Interviewer: The target is an archaeal DUF1874 domain-containing protein: MARYLLSALITPFPPTENKATFEIERISLPTAKRWVEEGFVSAVGHESTASLLATLLGVEVPVNRVQVFLKPNDEALAVQFLVRLQEGQVLTLHQLVQLYDEGKIQFVLIRRLV

The starting design is a 72-residue minibinder: SEEAELARLQEEGVNELADLAEEAKKKPSAKLFEAMGKIIEESQARGKPSKKMDLLIFIRGLLKEKAKAAAQ

Predicted complex (target, then binder):
Amino acid sequence: MARYLLSALITPFPPTENKATFEIERISLPTAKRWVEEGFVSAVGHESTASLLATLLGVEVPVNRVQVFLKPNDEALAVQFLVRLQEGQVLTLHQLVQLYDEGKIQFVLIRRLV
Amino acid sequence: SEEAELARLQEEGVNELADLAEEAKKKPSAKLFEAMGKIIEESQARGKPSKKMDLLIFIRGLLKEKAKAAAQ
């Protein structure tokens, strides 16, 4: 069972498979913090995103440009931004707390069932 | 009104705390963490809930632990 940190809400699964079933759940920031404390593999490809997630989640987030395929029983935590951010955009703490207060930063837990 | 003034003070505290936290990210010091702590105490004494303040309180804790680890 693999546990991934993703910078977008995606459900990639192996290209040799034709069907997959996922459970997708919006979770709170405190729940996301507890989830990352159990360990994860980063699939976050941009330093700005990794820094933002490290700030929000309280863990080191390595930059790791890898393609992930979710297999049965794999889990992923995804951050979803409900505003368009420019690629590589660095947010100040003022901007971060404002977006968080507006509900524009969401965490989604993905579990592959089948 | 008094409620409007309390809201203004709370937002002012959020902005000041965010400024100090940004400085602490660049150059941590005990004085910065102490100043942030005083802002948090004042905010909590006002009794007004704030998601922004709660997040910044968490961020201060992270910055403080990171600075402590780096000093060892």
């Amino acid at each position: 069972m693999a546990r991934y940190l993703l910078s977008a809400l995606i459900t990639p699964f192996p290209p040799t498979e034709n069907k997959a079933t996922f459970e997708i759940e919006r979770i709170s920031l405190p729940t996301a913090k507890r989830w990352v404390e159990e360990g994860f593999v980063s699939a976050v490809g941009h330093e700005s995103t990794a820094s933002l997630l490290a700030t929000l989640l309280g863990v080191e987030v390595p930059v790791n440009r890898v393609q992930v395929f979710l297999k049965p029983n794999d889990e992923a935590l995804a951050v979803q931004f409900l505003v368009r951010l420019q690629e590589g955009q660095v947010l100040t703490l003022h901007q971060l707390v404002q977006l968080y207060d507006e509900g524009k930063i969401q965490f989604v837990l993905i579990r592959r069932l089948v | 009104s008094e409620e409007a003034e309390l809201a203004r003070l709370q937002e002012e505290g959020v902005n000041e705390l965010a400024d100090l936290a940004e400085e602490a990210k660049k150059k941590p010091s005990a004085k910065l963490f102490e100043a942030m702590g005083k802002i948090i105490e004042e905010s909590q004494a006002r009794g007004k809930p704030s998601k922004k303040m709660d997040l910044l309180i968490f961020i201060r804790g992270l910055l403080k632990e990171k600075a402590k680890a780096a000093a060892q």

Where do they meet?

Designer: Mainly on target helices bearing L29 to E37, T55 to L57 and L93 to D101. Binder helix 1 faces the target's L93 and H94, while helix 3 lies across the rest. Every structure and outcome here is computed, with no binding measurements behind it.

Interviewer: What do the binder edits N15->S and R60->Y do?

Designer: N15, in helix 1, rests against target H94; R60, in helix 3, has no lasting target contact. Predicted affinity is about unchanged, so the start remains the running best. The shorter serine only grazes H94 and Y60 finds no partner, suggesting that N15's contact matters little.

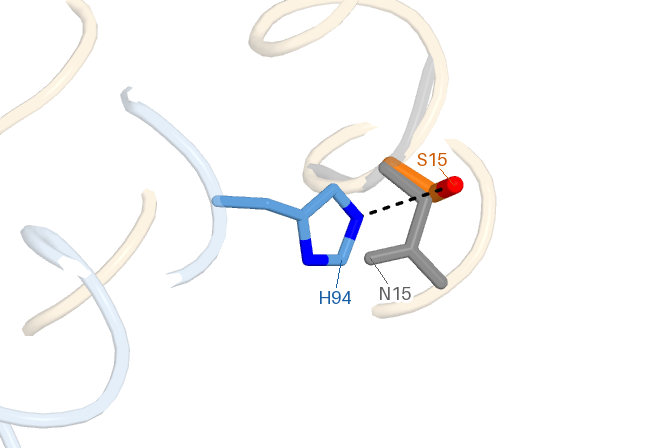
N15->S beside target H94, with old side chains gray, new ones orange and target residues blue. Only one of the repeated predictions is pictured each time, with dashes for its possible hydrogen bonds; some don't hold up in repeat predictions, and the text doesn't count them.

Interviewer: And K51->Y with L55->Y, in helix 3?

Designer: K51 meets the target's Y100 and D101, and L55 its L56, V97 and Y100. Predicted affinity is far lower. No reliable binding arrangement emerges, so there are no new contacts to read. Tyrosine may overfill leucine's space, though either edit could be responsible.

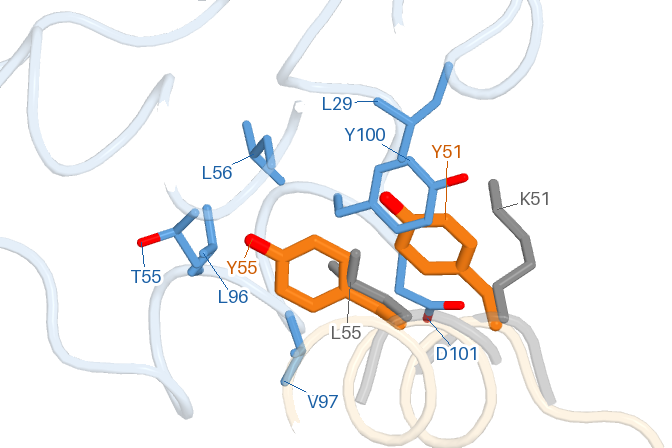
K51->Y and L55->Y overlaid on the earlier pose, near target L56, V97, Y100 and D101.

Interviewer: What about K52->P?

Designer: This helix 3 lysine lies against target V97, Q98 and D101 and hydrogen-bonds to Q98. The variant comes out far behind in the prediction, with its placement uncertain. Proline cannot supply that side-chain bond and probably disturbs the helix too.

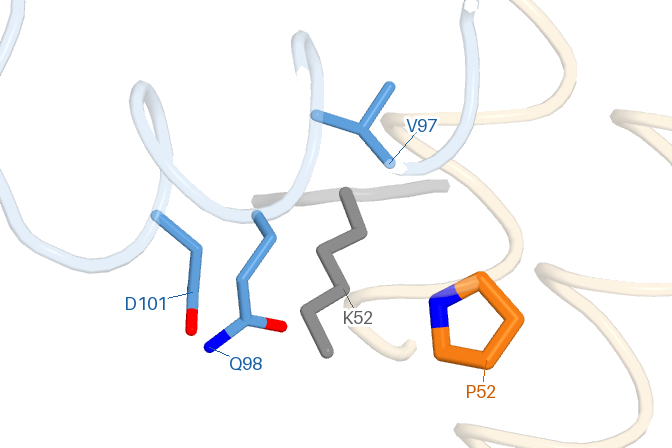
K52->P overlaid on the earlier pose, with target V97, Q98 and D101.

Interviewer: Suppose E22->W accompanies L56->Y.

Designer: E22, in helix 1, touches target L93 and hydrogen-bonds to its backbone; the binder's L56, in helix 3, covers target V97. Predicted affinity is much lower, and the docking is unresolved. Tryptophan lacks glutamate's hydrogen-bond acceptors, and either ring might crowd the interface.

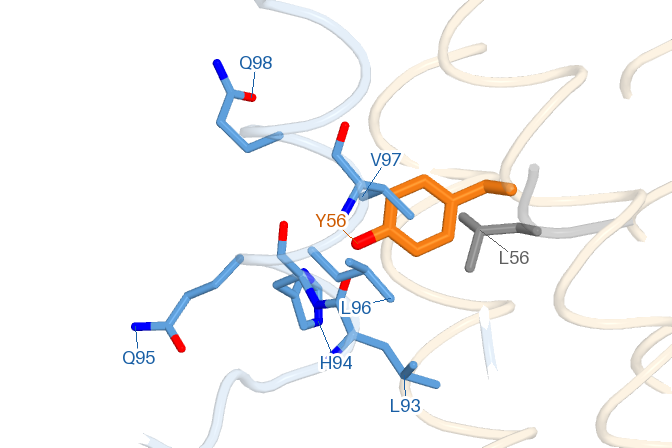
L56->Y overlaid on the earlier pose, beside target L93 through Q98.

Interviewer: And E22->W paired with N15->H?

Designer: Both old residues reach the same target helix, E22 at L93 and N15 at H94. This pair lands far behind in the prediction, without a dependable pose. Tryptophan is common to both pairs, which makes it a suspect, but it never appears alone.

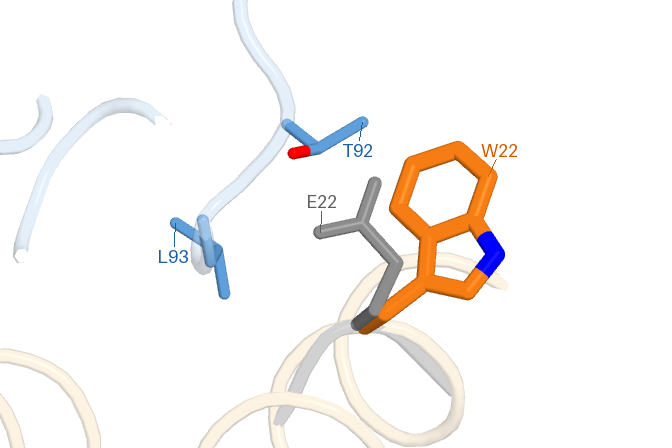
E22->W overlaid on the earlier pose, near target T92 and L93.

Interviewer: How does K52->N fare?

Designer: It replaces the lysine spanning target V97, Q98 and D101. Predicted affinity is far lower, and the binder has no settled position. Asparagine can hydrogen-bond, so polarity alone seems insufficient; lysine's reach, or its charge near D101, may matter.

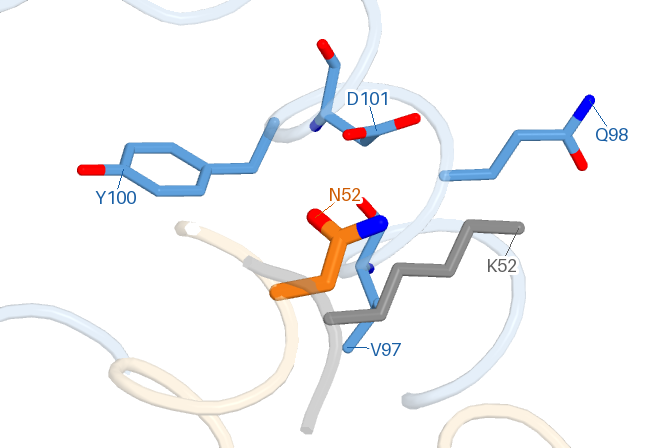
K52->N with target V97, Q98, Y100 and D101.

Interviewer: What of K51->R with K52->I?

Designer: Both lysines touch target D101, and K52 also bonds to Q98. The prediction puts this variant far behind, with no trustworthy complex. Arginine keeps a positive charge, but isoleucine cannot make the Q98 bond, which may be the costlier change.

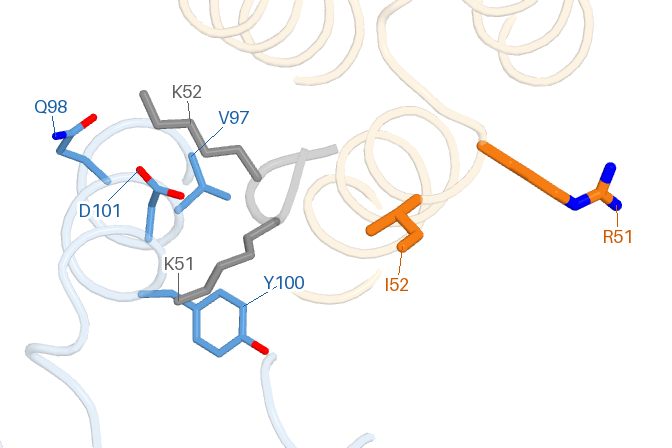
K51->R and K52->I overlaid on the earlier pose, near target V97, Q98 and D101.

Interviewer: And K51->M with K52->Y?

Designer: These replace the same lysines along target V97 to D101. Predicted affinity is much lower, and the arrangement is unclear. Removing both positive charges beside an aspartate is a plausible cause.

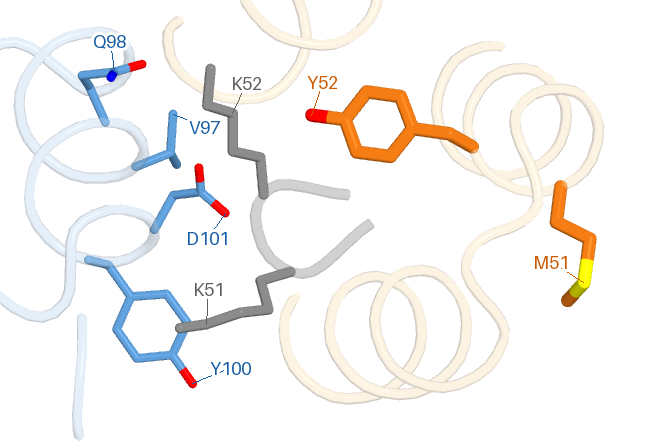
K51->M and K52->Y overlaid on the earlier pose, near target Q98, Y100 and D101.

Interviewer: What does G37->A do in the binder's helix 2?

Designer: The glycine makes no sustained target contact. The variant comes out far ahead in the prediction and becomes the running best. Alanine makes none either, but binder E65 gains a salt bridge to target K33, while also approaching the like-charged target E37. Alanine favors helices more than glycine does, so it may steady the fold that presents the binding face.

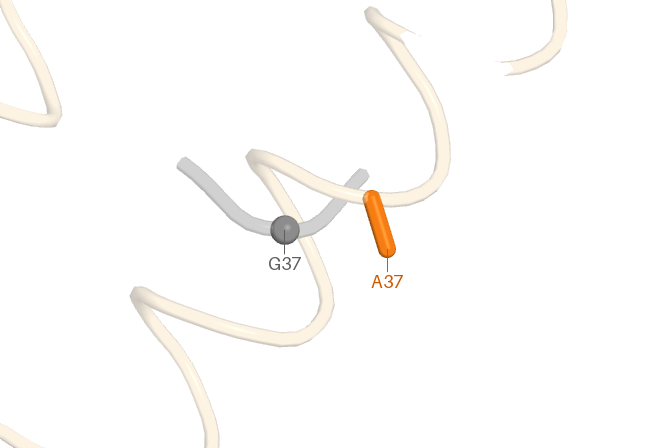
G37->A, with no target residue near enough to draw.

Interviewer: With A37 carried forward, what about L62->V?

Designer: In the running best, this helix 3 leucine touches target K33, L57 and G58. Predicted affinity is far lower, with no convincing pose. Valine is shorter and branches next to the backbone, which may suit neither the helix nor the reach to the target.

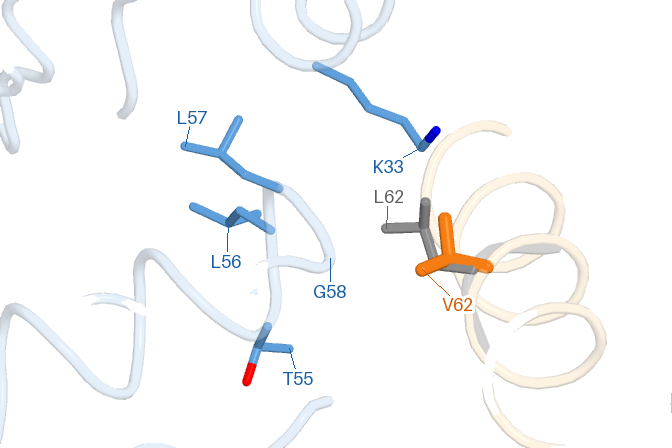
L62->V overlaid on the earlier pose, with target K33 and T55 through G58.

Interviewer: And D19->S with L56->F?

Designer: D19, in helix 1, hydrogen-bonds to target H94, and binder L56 sits on target V97. The pair falls far behind in the prediction and cannot be placed reliably. Serine may be too short for the bond, or phenylalanine too bulky.

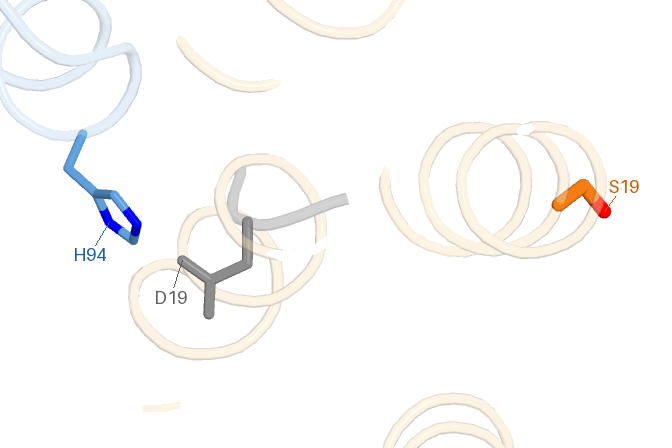
D19->S overlaid on the earlier pose, beside target H94.

Interviewer: How about A18->V with K25->H, in helix 1?

Designer: A18 nestles against target H94; K25 now hydrogen-bonds to target T55 and touches L93. Predicted affinity is much lower, leaving the docking in doubt. Valine could crowd a close approach, while histidine lacks lysine's reach.

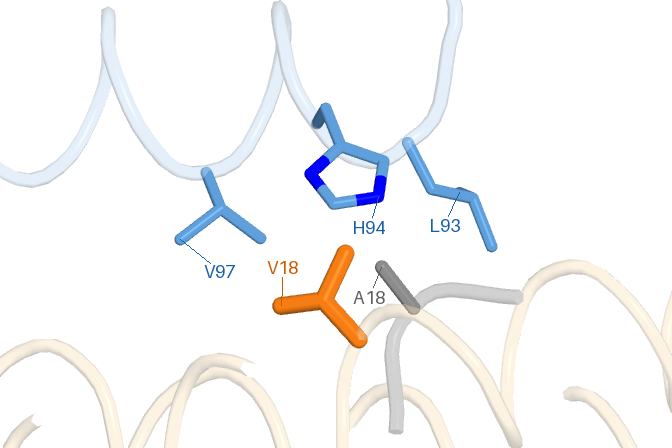
A18->V among target L93, H94 and V97.

Interviewer: And A18->K with L62->H?

Designer: A18 adjoins target H94, and L62 meets K33, L57 and G58. This variant trails far behind in the prediction, with no clear binding mode. Lysine may not fit alanine's space, or a rigid ring may not suit position 62.

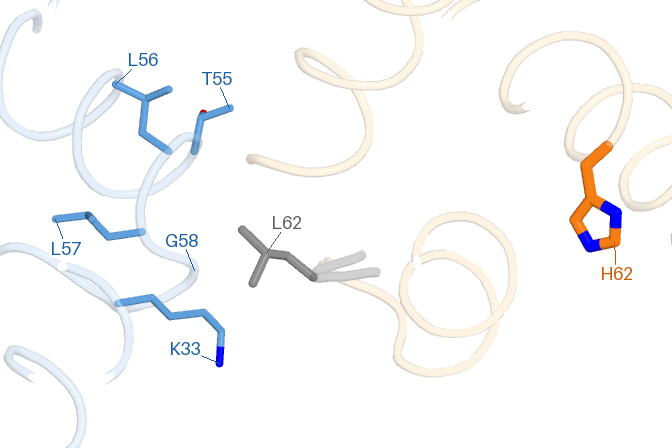
L62->H overlaid on the earlier pose, near target K33, L57 and G58.

Interviewer: What happens with L56->P?

Designer: The binder gives up its leucine against target V97. Predicted affinity is far lower, and no firm pose appears. Proline likely kinks helix 3, so this says little about the contact itself.

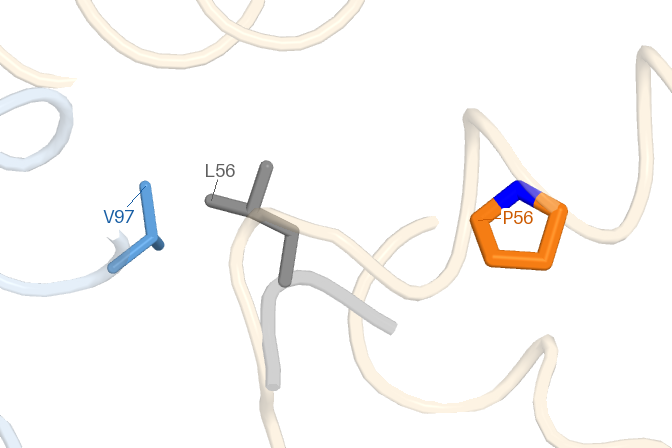
L56->P overlaid on the earlier pose, opposite target V97.

Interviewer: And V14->W with A21->L, in helix 1?

Designer: V14 has no consistent target contact, and A21 just brushes target L93. The variant ends far behind in the prediction, its position undetermined. Lost contacts hardly explain that; added bulk might upset the fold or the fit.

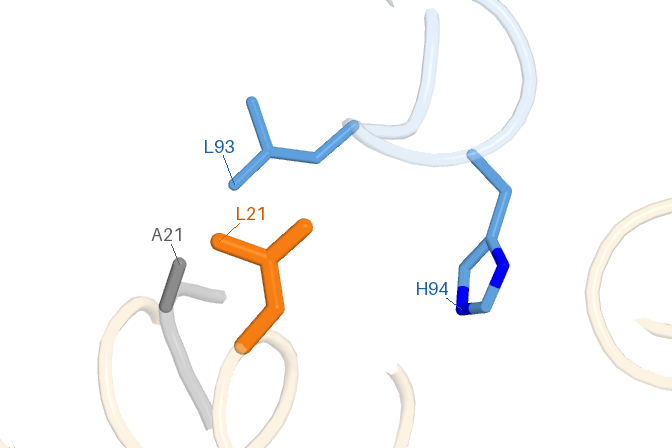
A21->L overlaid on the earlier pose, near target L93 and H94.

Interviewer: What about F58->H?

Designer: This helix 3 phenylalanine lies across target L29, P30 and K33. Predicted affinity is much lower, without a credible docking. Histidine keeps a ring but is smaller and more polar, probably a poor match for leucine, proline and lysine's hydrocarbon stem.

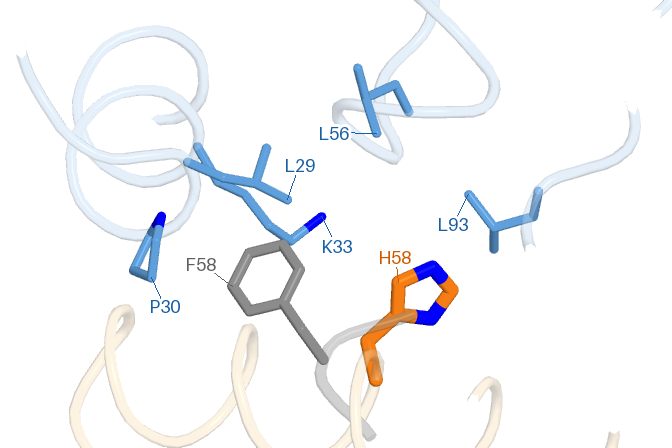
F58->H with target L29, P30, K33, L56 and L93.

Interviewer: And K51->N with K52->R?

Designer: K51 now touches only target D101, while K52 retains V97, Q98 and D101. The prediction leaves the pair far behind, with an uncertain pose. Arginine's charge does not rescue it, so either its shape fits poorly or losing K51 is costly.

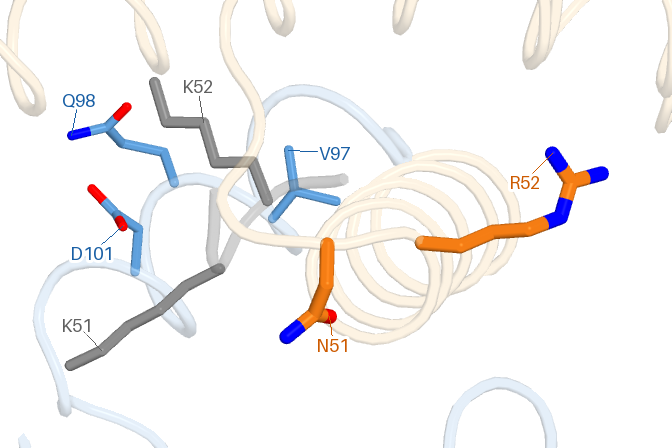
K51->N and K52->R overlaid on the earlier pose, with target V97, Q98 and D101.

Interviewer: How do E22->L and K51->I do?

Designer: E22 bonds to the backbone of target L93, and K51 meets D101. Predicted affinity is far lower, and the complex is poorly defined. Both edits put hydrocarbon beside polar groups, though their effects cannot be separated.

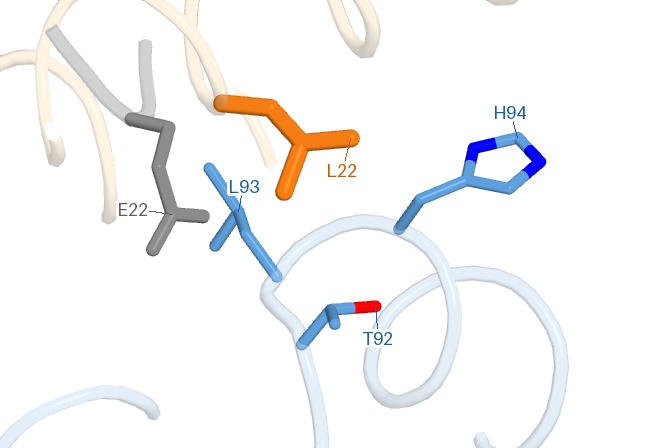
E22->L near target T92, L93 and H94.

Interviewer: What about R60->Y with L62->N?

Designer: R60 has no regular target partner; L62 touches target K33, L57 and G58. The pair comes out far ahead in the prediction and becomes the running best. N62 hydrogen-bonds to target K33 and the backbone of T55 and L56, still touching G58. Binder K25 and I59 gain packing against target T55, and binder L55 against target L56.

Asparagine's amide both donates and accepts hydrogen bonds, which seems to suit the exposed backbone here. Y60 still has no steady contact, and R60->Y made no apparent difference alongside N15->S. That points toward N62, although no variant isolates it.

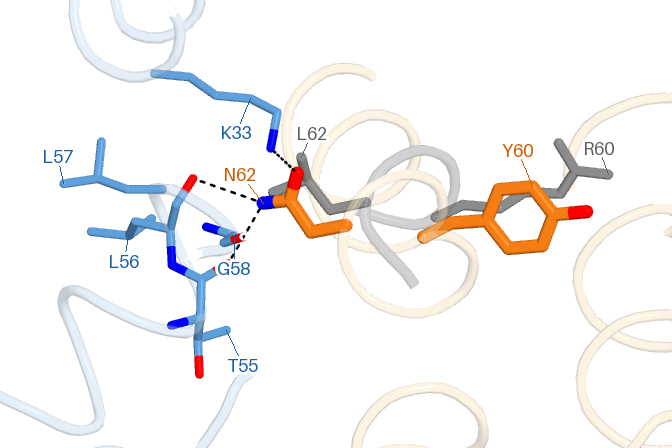
L62->N and R60->Y, with target K33 and T55 through G58.

Interviewer: Which design is best overall?

Designer: The one carrying G37->A, R60->Y and L62->N, far ahead of the start in the prediction and with a confidently modelled interface: SEEAELARLQEEGVNELADLAEEAKKKPSAKLFEAMAKIIEESQARGKPSKKMDLLIFIYGNLKEKAKAAAQ

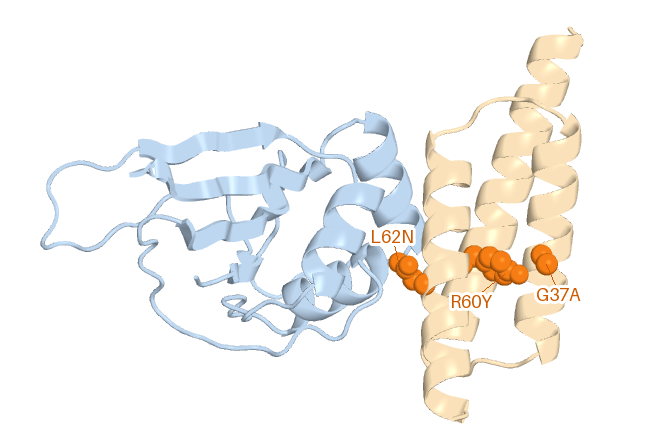
The final complex, target pale blue and binder pale orange, with side chains that differ from the start as orange spheres.

Interviewer: So what does this target want from a binder?

Designer: The predictions favor a nonpolar core with well-placed polar edges. Binder L55, L56 and I59 cover the target's T55, L56, V97 and Y100, and F58 supplies a nonpolar ring for L29 and P30. Lysines at binder 51 and 52 flank target D101, with K52 bonding to Q98. In helix 1, a small A18 and acidic D19 meet target H94, while E22 bonds to the L93 backbone and K25 lies against T55. A short amide at binder 62 engages the target's backbone and K33, which also pairs with E65. Behind the interface, helix-friendly alanine is preferred to glycine at binder 37.

The predictions disfavor proline in helix 3, replacing K52, valine at 62 and histidine at 58. Larger side chains at 18, 55 or 56 and hydrophobic ones at 22 also look risky, though that evidence comes only from paired edits.